A tyrosine in a surface loop, just past two glycines and a leucine, is the landmark of this site on the PadR N-terminal domain-containing transcription regulator from Brevibacillus. The design is a helical minibinder of 75 residues.

Target sequence: MKYALLELLSTEPMHGYQMMKGLEEKTGGLYSPSPGSIYPTLQMLEDRELVTSEDVGGKKTYSITEAGLVFLQERQTEEKREISKEQVPADLRERNLELQQELHELVETMKVLQKKAENDPVQLSRLIFFVKKVRHKLEGHFGEDAHR

Starting binder: SMSIKEKVLIMLRLFGSDFKSVKEREKIKKFVENMSDEEFEKLFEEAKKELGDLSKMNDKKFKDLLKFLLKKANQ

Backbone model:
């Protein structure tokens, strides 16, 4: 339930009734989630700061947070890792493409941060230190790229 | 215009984690994906005979359907 709600909110903000209708519609009307399961789950997600709510015209509208997006992404990564221990080569190609996409996004993020820091010597030094620390941790965890 | 097979696969993706482990869900997914729409419709009619009406499922009926499908996948 919690991941289905986070996935739905990852597309746009919704109130609880919209989410129930949206989930039912995604299943072609075959599954009807109950209000008794959705609203307690939304409260738990809000308590964990994975969603936020705002009253708009007397209706409580929910939005996914950055932490909610990370939480949703981490679940997908963890499930793929468990499967990969038993999976065929086609799944390995898919995972390599996923890693390549994540590396691309990381490079683009680092370019933005570099641009923001380019005229701030303190922030530039902090960014350099952080990048060096991350590189060192990666080499320590995966170990096989110590050659260069 | 969605087939019953496609609807069940969507339900498994969105809600399956509440009822089944990652490994169980993958086994069900592969089992169902390897069936034609016609083969799955016959299996779904068989599930209706065992579980009752499945035209609009609540949580209990969906859990029972996943149990049925996992049992068939293990055969």
């Amino acid at each position: 339930m919690k991941y289905a709600l986070l996935e739905l909110l990852s597309t746009e903000p919704m109130h609880g009734y919209q989410m129930m209708k949206g989930l039912e519609e995604k299943t072609g009307g075959l599954y009807s989630p109950s209000p008794g399961s959705i609203y307690p789950t939304l409260q738990m997600l809000e308590d964990r700061e994975l969603v936020t709510s705002e009253d708009v015209g007397g209706k409580k509208t929910y939005s996914i947070t950055e932490a909610g997006l990370v939480f949703l992404q981490e679940r997908q990564t963890e499930e793929k890792r468990e499967i990969s221990k038993e999976q065929v080569p086609a799944d390995l190609r898919e995972r390599n493409l996923e890693l390549q996409q994540e590396l691309h996004e990381l490079v683009e993020t680092m370019k933005v941060l570099q641009k923001k820091a380019e005229n701030d010597p303190v922030q530039l030094s902090r960014l350099i230190f952080f990048v060096k620390k991350v590189r060192h941790k990666l080499e320590g965890h995966f170990g096989e790229d110590a050659h260069r | 215009s969605m087939s019953i097979k496609e609807k069940v696969l969507i339900m498994l993706r969105l809600f399956g984690s509440d009822f089944k482990s990652v490994k169980e869900r993958e086994k069900i997914k592969k089992f169902v994906e390897n069936m034609s729409d016609e083969e799955f419709e016959k299996l779904f009619e068989e599930a209706k005979k065992e579980l009752g009406d499945l035209s609009k499922m609540n949580d209990k009926k969906f859990k029972d359907l996943l149990k049925f499908l996992l049992k068939k996948a293990n055969q």

Every structure and binding change described here comes from computation, and none has been measured. Mutations are always in the binder, and each trial is compared with the parent sequence, the best design up to that point.

Trial 1 is E26->R, and predicted affinity is essentially unchanged. In the binder's second helix, the glutamate rests against target I83, while the arginine finds no lasting partner. Binder D18 and V22 also lose contacts while L14 and F15 gain some, so the changes may cancel. The parent sequence stays.

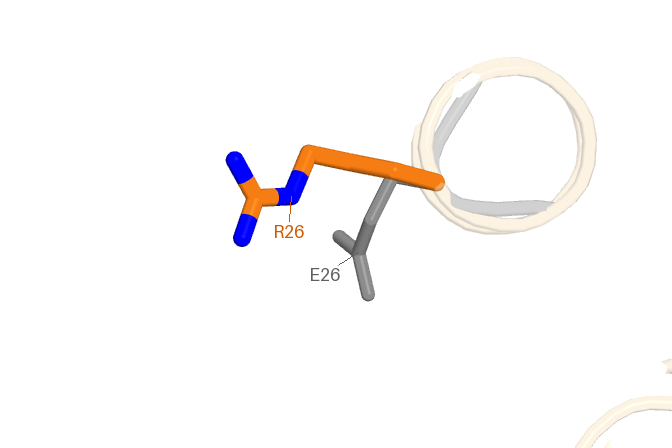
E26->R with the old binder overlaid on the new pose, the old side chain in gray and the new in orange; target residues, blue in the close-ups, are too distant to appear here. Throughout, dashed lines are the polar contacts of just the one model drawn; only those that persist from model to model count as bonds in the text.

Trial 2, F15->A, is computed to be neutral and is not kept. The phenylalanine, in the first helix, lies against target M1, A4, L23 and Y31, and alanine reaches only Y31. Since so much contact can go at no apparent cost, the ring probably contributes little on balance.

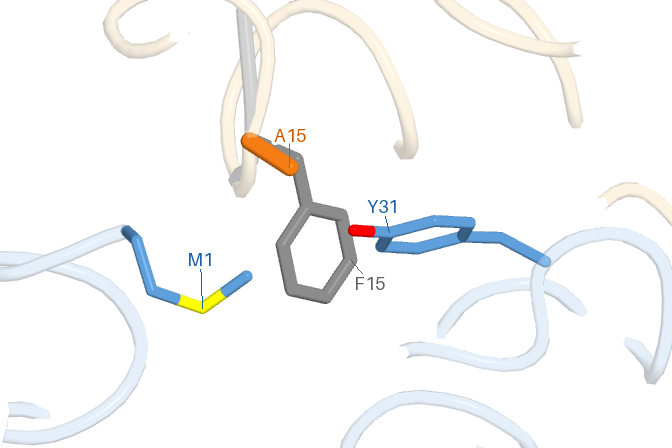
F15->A beside target M1 and Y31, with the old binder overlaid on the new pose.

Trial 3 combines I10->T with D59->A, and the predicted effect is positive. Position 10, in the first helix, goes from grazing target K26 and T27 to grazing only K26. Position 59, in the fourth helix, gives up its hydrogen bond and close contact with target Y31. These losses do not explain a gain, and neither mutation can be credited alone. Both enter the parent sequence.

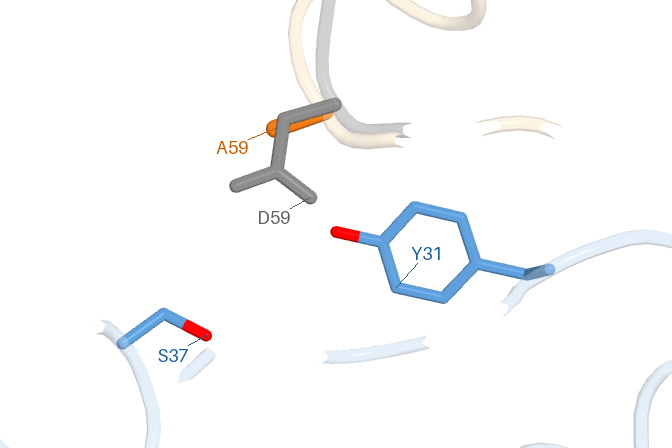
D59->A with target Y31 and S37.

Trial 4 makes K7->Q, with no real change in predicted binding. Like lysine, glutamine hydrogen-bonds from the first helix to the backbone of target G28 and lies along G28 and L30, though it loses touch with T27. A neutral donor seems sufficient here, but offers no advantage, so lysine stays.

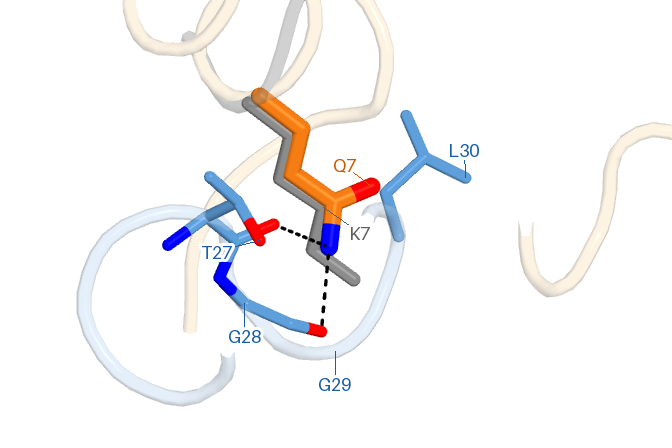
K7->Q with target T27, G28, G29 and L30.

In trial 5, K56->R and A59->I together come out level in the prediction. At loop position 56, arginine trades the salt bridge to target E24 for a hydrogen bond to S32, while isoleucine fills in against target Y31. The exchange may simply be even, and neither mutation is retained.

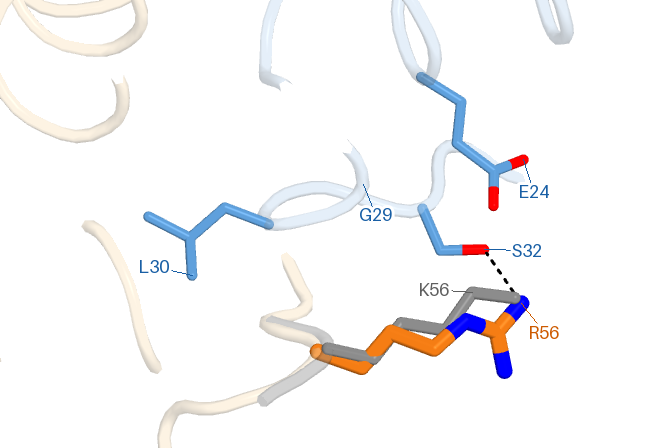
K56->R with target E24, G29, L30 and S32.

Trial 6 pairs D18->H with K56->R, and predicted affinity falls sharply. The aspartate, in the first helix, touches target M1 and hydrogen-bonds to its backbone, whereas histidine holds no stable contact. Arginine 56 this time has both the salt bridge to target E24 and the hydrogen bond to S32. Since K56->R was tolerated in the previous pairing, losing D18 is the likelier cause, though it is not tested alone. The pair is dropped.

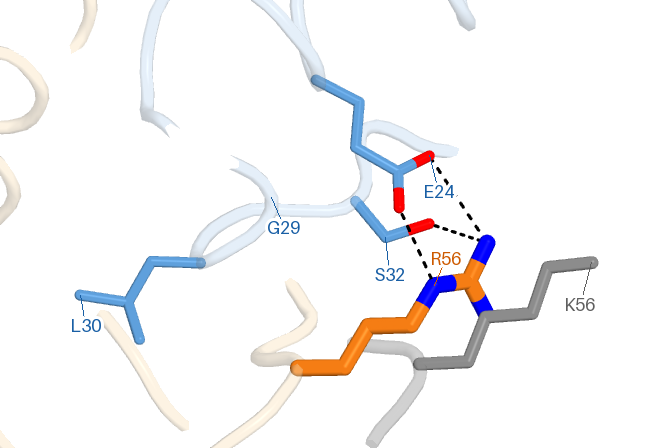
K56->R with target E24, G29, L30 and S32.

Trial 7, F15->L, comes out ahead in the prediction and joins the parent sequence. Leucine keeps the contacts with target M1 and Y31 but has less to do with A4 and L23, and binder E26 settles against target I83. With alanine and phenylalanine about equal, a reasonable inference is that a medium-sized aliphatic group fills this hydrophobic patch better than a methyl and fits more easily than a rigid ring.

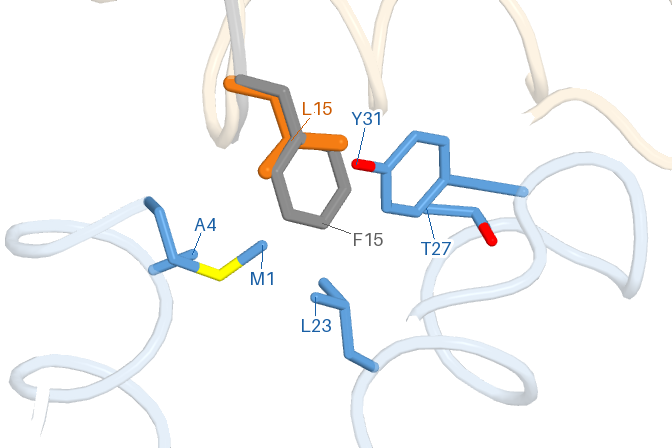
F15->L with target M1, A4, L23, T27 and Y31.

Trial 8 is N58->W, which is computed to be unfavorable. Both side chains merely brush target Y31 and S32 from the binder's loop, and the only addition is binder T10 meeting target T27. The contacts do not account for the decline, although an exposed indole or a disturbed loop could. Asparagine stays.

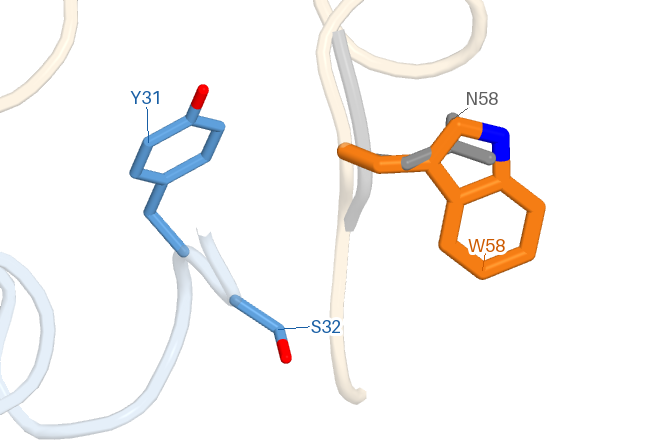
N58->W with target Y31 and S32.

In trial 9, L14->E is predicted to weaken binding greatly. Leucine sits against target A4 and K26. Glutamate forms a salt bridge with K26, but leaves A4 and brings its negative charge close to target E7, which loses its salt bridge to binder R13. The new ion pair apparently cannot pay for the lost nonpolar contact and the repulsion, and the mutation is discarded.

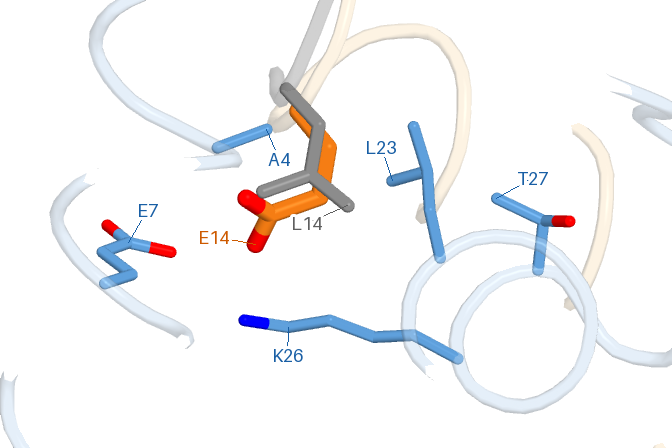
L14->E with target A4, E7, L23, K26 and T27.

With S17->D in trial 10, predicted affinity rises. The serine, in the first helix, only skims target Y3 and R75 in the parent sequence. Aspartate hydrogen-bonds to the backbone of target M1, forms a salt bridge with K2 and rests on Y3. A short carboxylate plausibly suits the start of the target chain, where a backbone donor and a lysine lie close together. The mutation is carried forward.

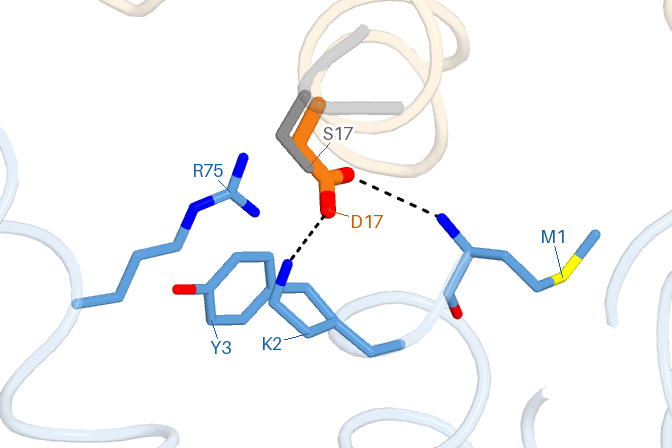
S17->D with target M1, K2, Y3 and R75.

Trial 11 makes L14->Y and D17->R, and the predicted effect is strongly negative. Tyrosine keeps target K26 but loses A4. Arginine stays on target Y3 but exchanges the bonds to M1 and K2 for a salt bridge with E79. Binder R13 also loses its links to target E7 and R75, and L15 comes off M1. Either mutation could be responsible, and both are rejected.

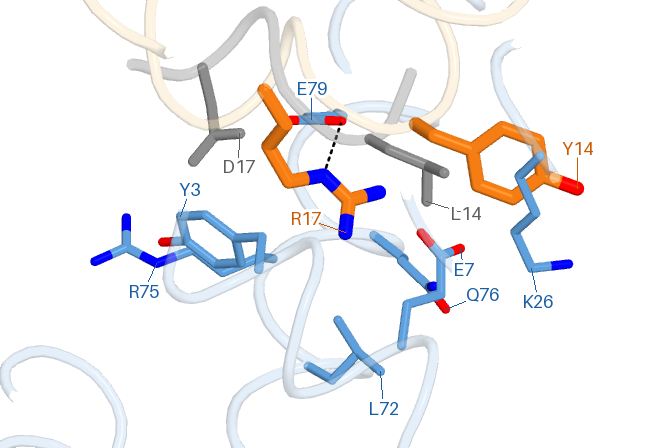
D17->R and L14->Y with target Y3, E7, K26, L72, R75, Q76 and E79.

Trial 12, A59->N, leaves predicted affinity about where it is. Asparagine restores a hydrogen bond and close contact with target Y31, while binder L15 and F44 slip off target L23 and L30. As with isoleucine, more contact from this position brings no evident benefit, so alanine remains.

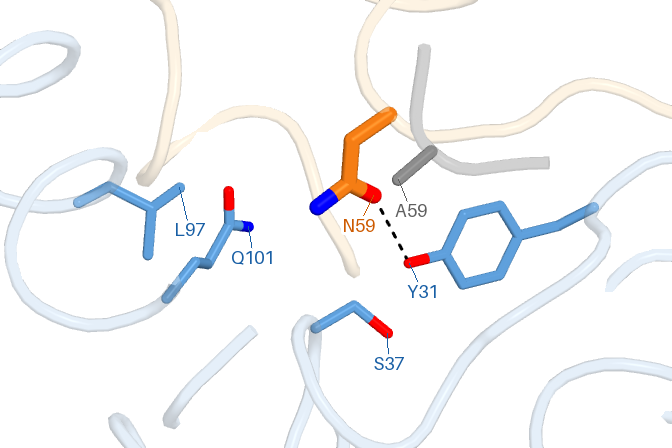
A59->N with target Y31, S37, L97 and Q101.

Trial 13, K7->R with E26->P, comes out far behind in the prediction. Arginine keeps lysine's contacts and adds target T27, while proline loses target I83. Binder D17 switches its salt bridge from target K2 to R75, and L15 and V22 lose contacts. Proline may distort the second helix, which would explain why E26->R was harmless, but K7->R could share the blame. Neither is kept.

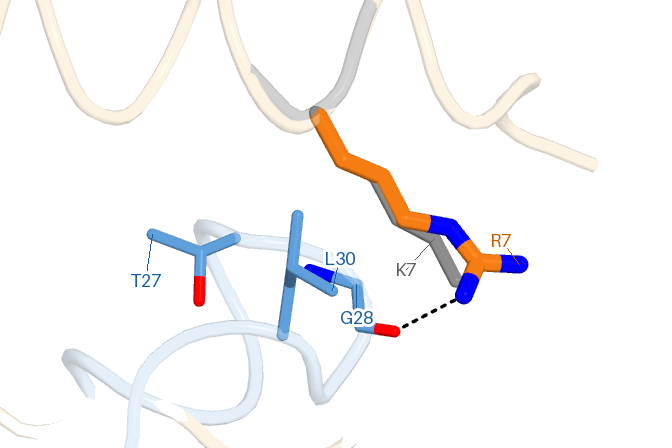
K7->R with target T27, G28 and L30, the old binder overlaid on the new pose.

Trial 14 is M57->Y, computed to be highly unfavorable. This loop residue keeps its backbone hydrogen bonds to target L30 and S32, and the ring adds contact with Y31. Binder K23 gains a salt bridge to target E86, but F44 loses L30. Perhaps flexible methionine fits around L30 in a way the bulky ring cannot. Methionine is retained.

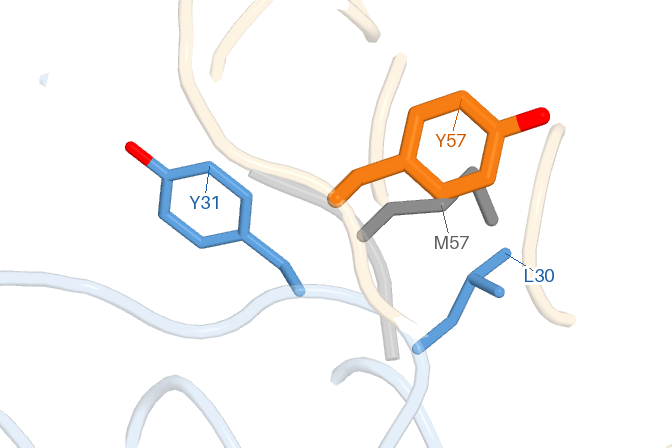
M57->Y with target L30 and Y31.

Trial 15 combines K7->R and L14->I, and predicted affinity drops steeply. Locally little changes, as arginine again adds target T27 and isoleucine still touches A4 and K26. Elsewhere, binder R13 approaches the like charge of target K26, D17 loses its salt bridge to K2, and L15 and F44 lose L23 and L30. The first helix may be sitting differently, whether from the larger arginine or the beta-branched isoleucine. The parent sequence stands.

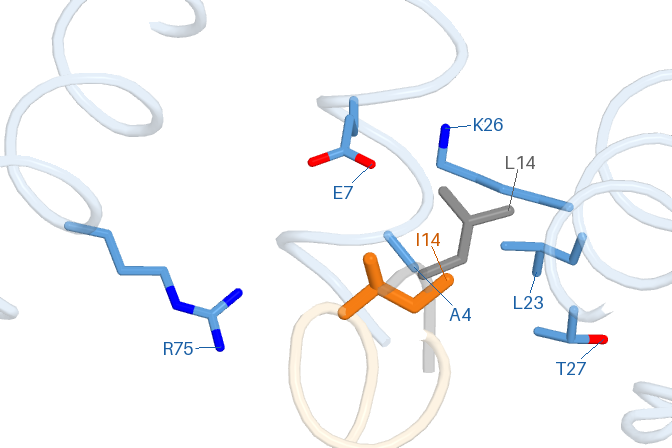
L14->I with target A4, E7, L23, K26, T27 and R75.

In trial 16, K7->E is predicted to weaken binding and is not adopted. Glutamate lies along target T27, G28 and L30 but loses the hydrogen bond to the G28 backbone, and binder K56 comes off target S32. Lysine and glutamine can donate to a backbone carbonyl while a carboxylate cannot, which probably explains the difference.

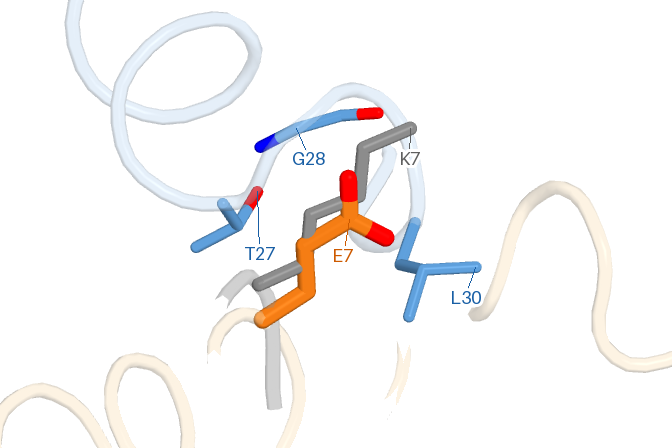
K7->E with target T27, G28 and L30.

The best design is the one from trial 10, carrying I10->T, F15->L, S17->D and D59->A. It comes out far ahead of the start in the prediction, with a confidently modelled interface.

Final binder: SMSIKEKVLTMLRLLGDDFKSVKEREKIKKFVENMSDEEFEKLFEEAKKELGDLSKMNAKKFKDLLKFLLKKANQ

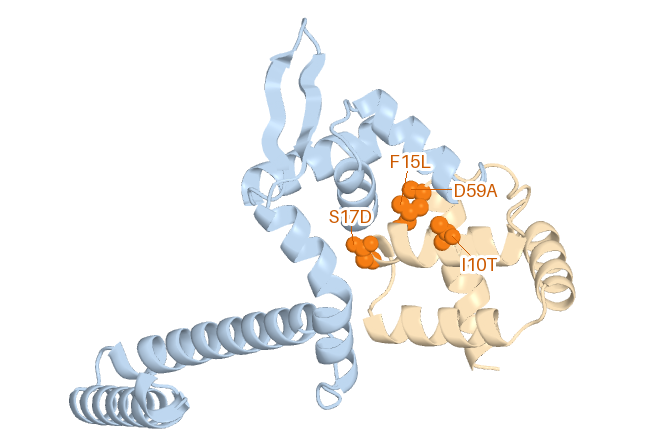
The final complex, with the target in pale blue, the binder in pale orange and side chains that differ from the start as orange spheres.

For this target, the predictions favor a nonpolar core of moderately sized side chains: binder M11 against target T27, L30 and Y31, L14 against A4 and K26, and L15 against M1, L23 and Y31. Binder F44 and M57 cover target L30, with the backbone of M57 bonded to L30 and S32. Around that core, they favor aspartates at binder positions 17 and 18 for the start of the target chain, and lysine or glutamine at 7 as a donor to target G28. The model also keeps salt bridges from binder R13, R25 and K56 to target E7, E79 and E24, and places V22 by target I83, though none of these is tested in isolation.

Position 59 tolerates several side chains. The predictions argue against acids at 7 or 14 and large aromatics at 57 or 58. Arginine at 7 or 17, tyrosine or isoleucine at 14, histidine at 18 and proline at 26 are also suspect, although each appears only alongside another mutation.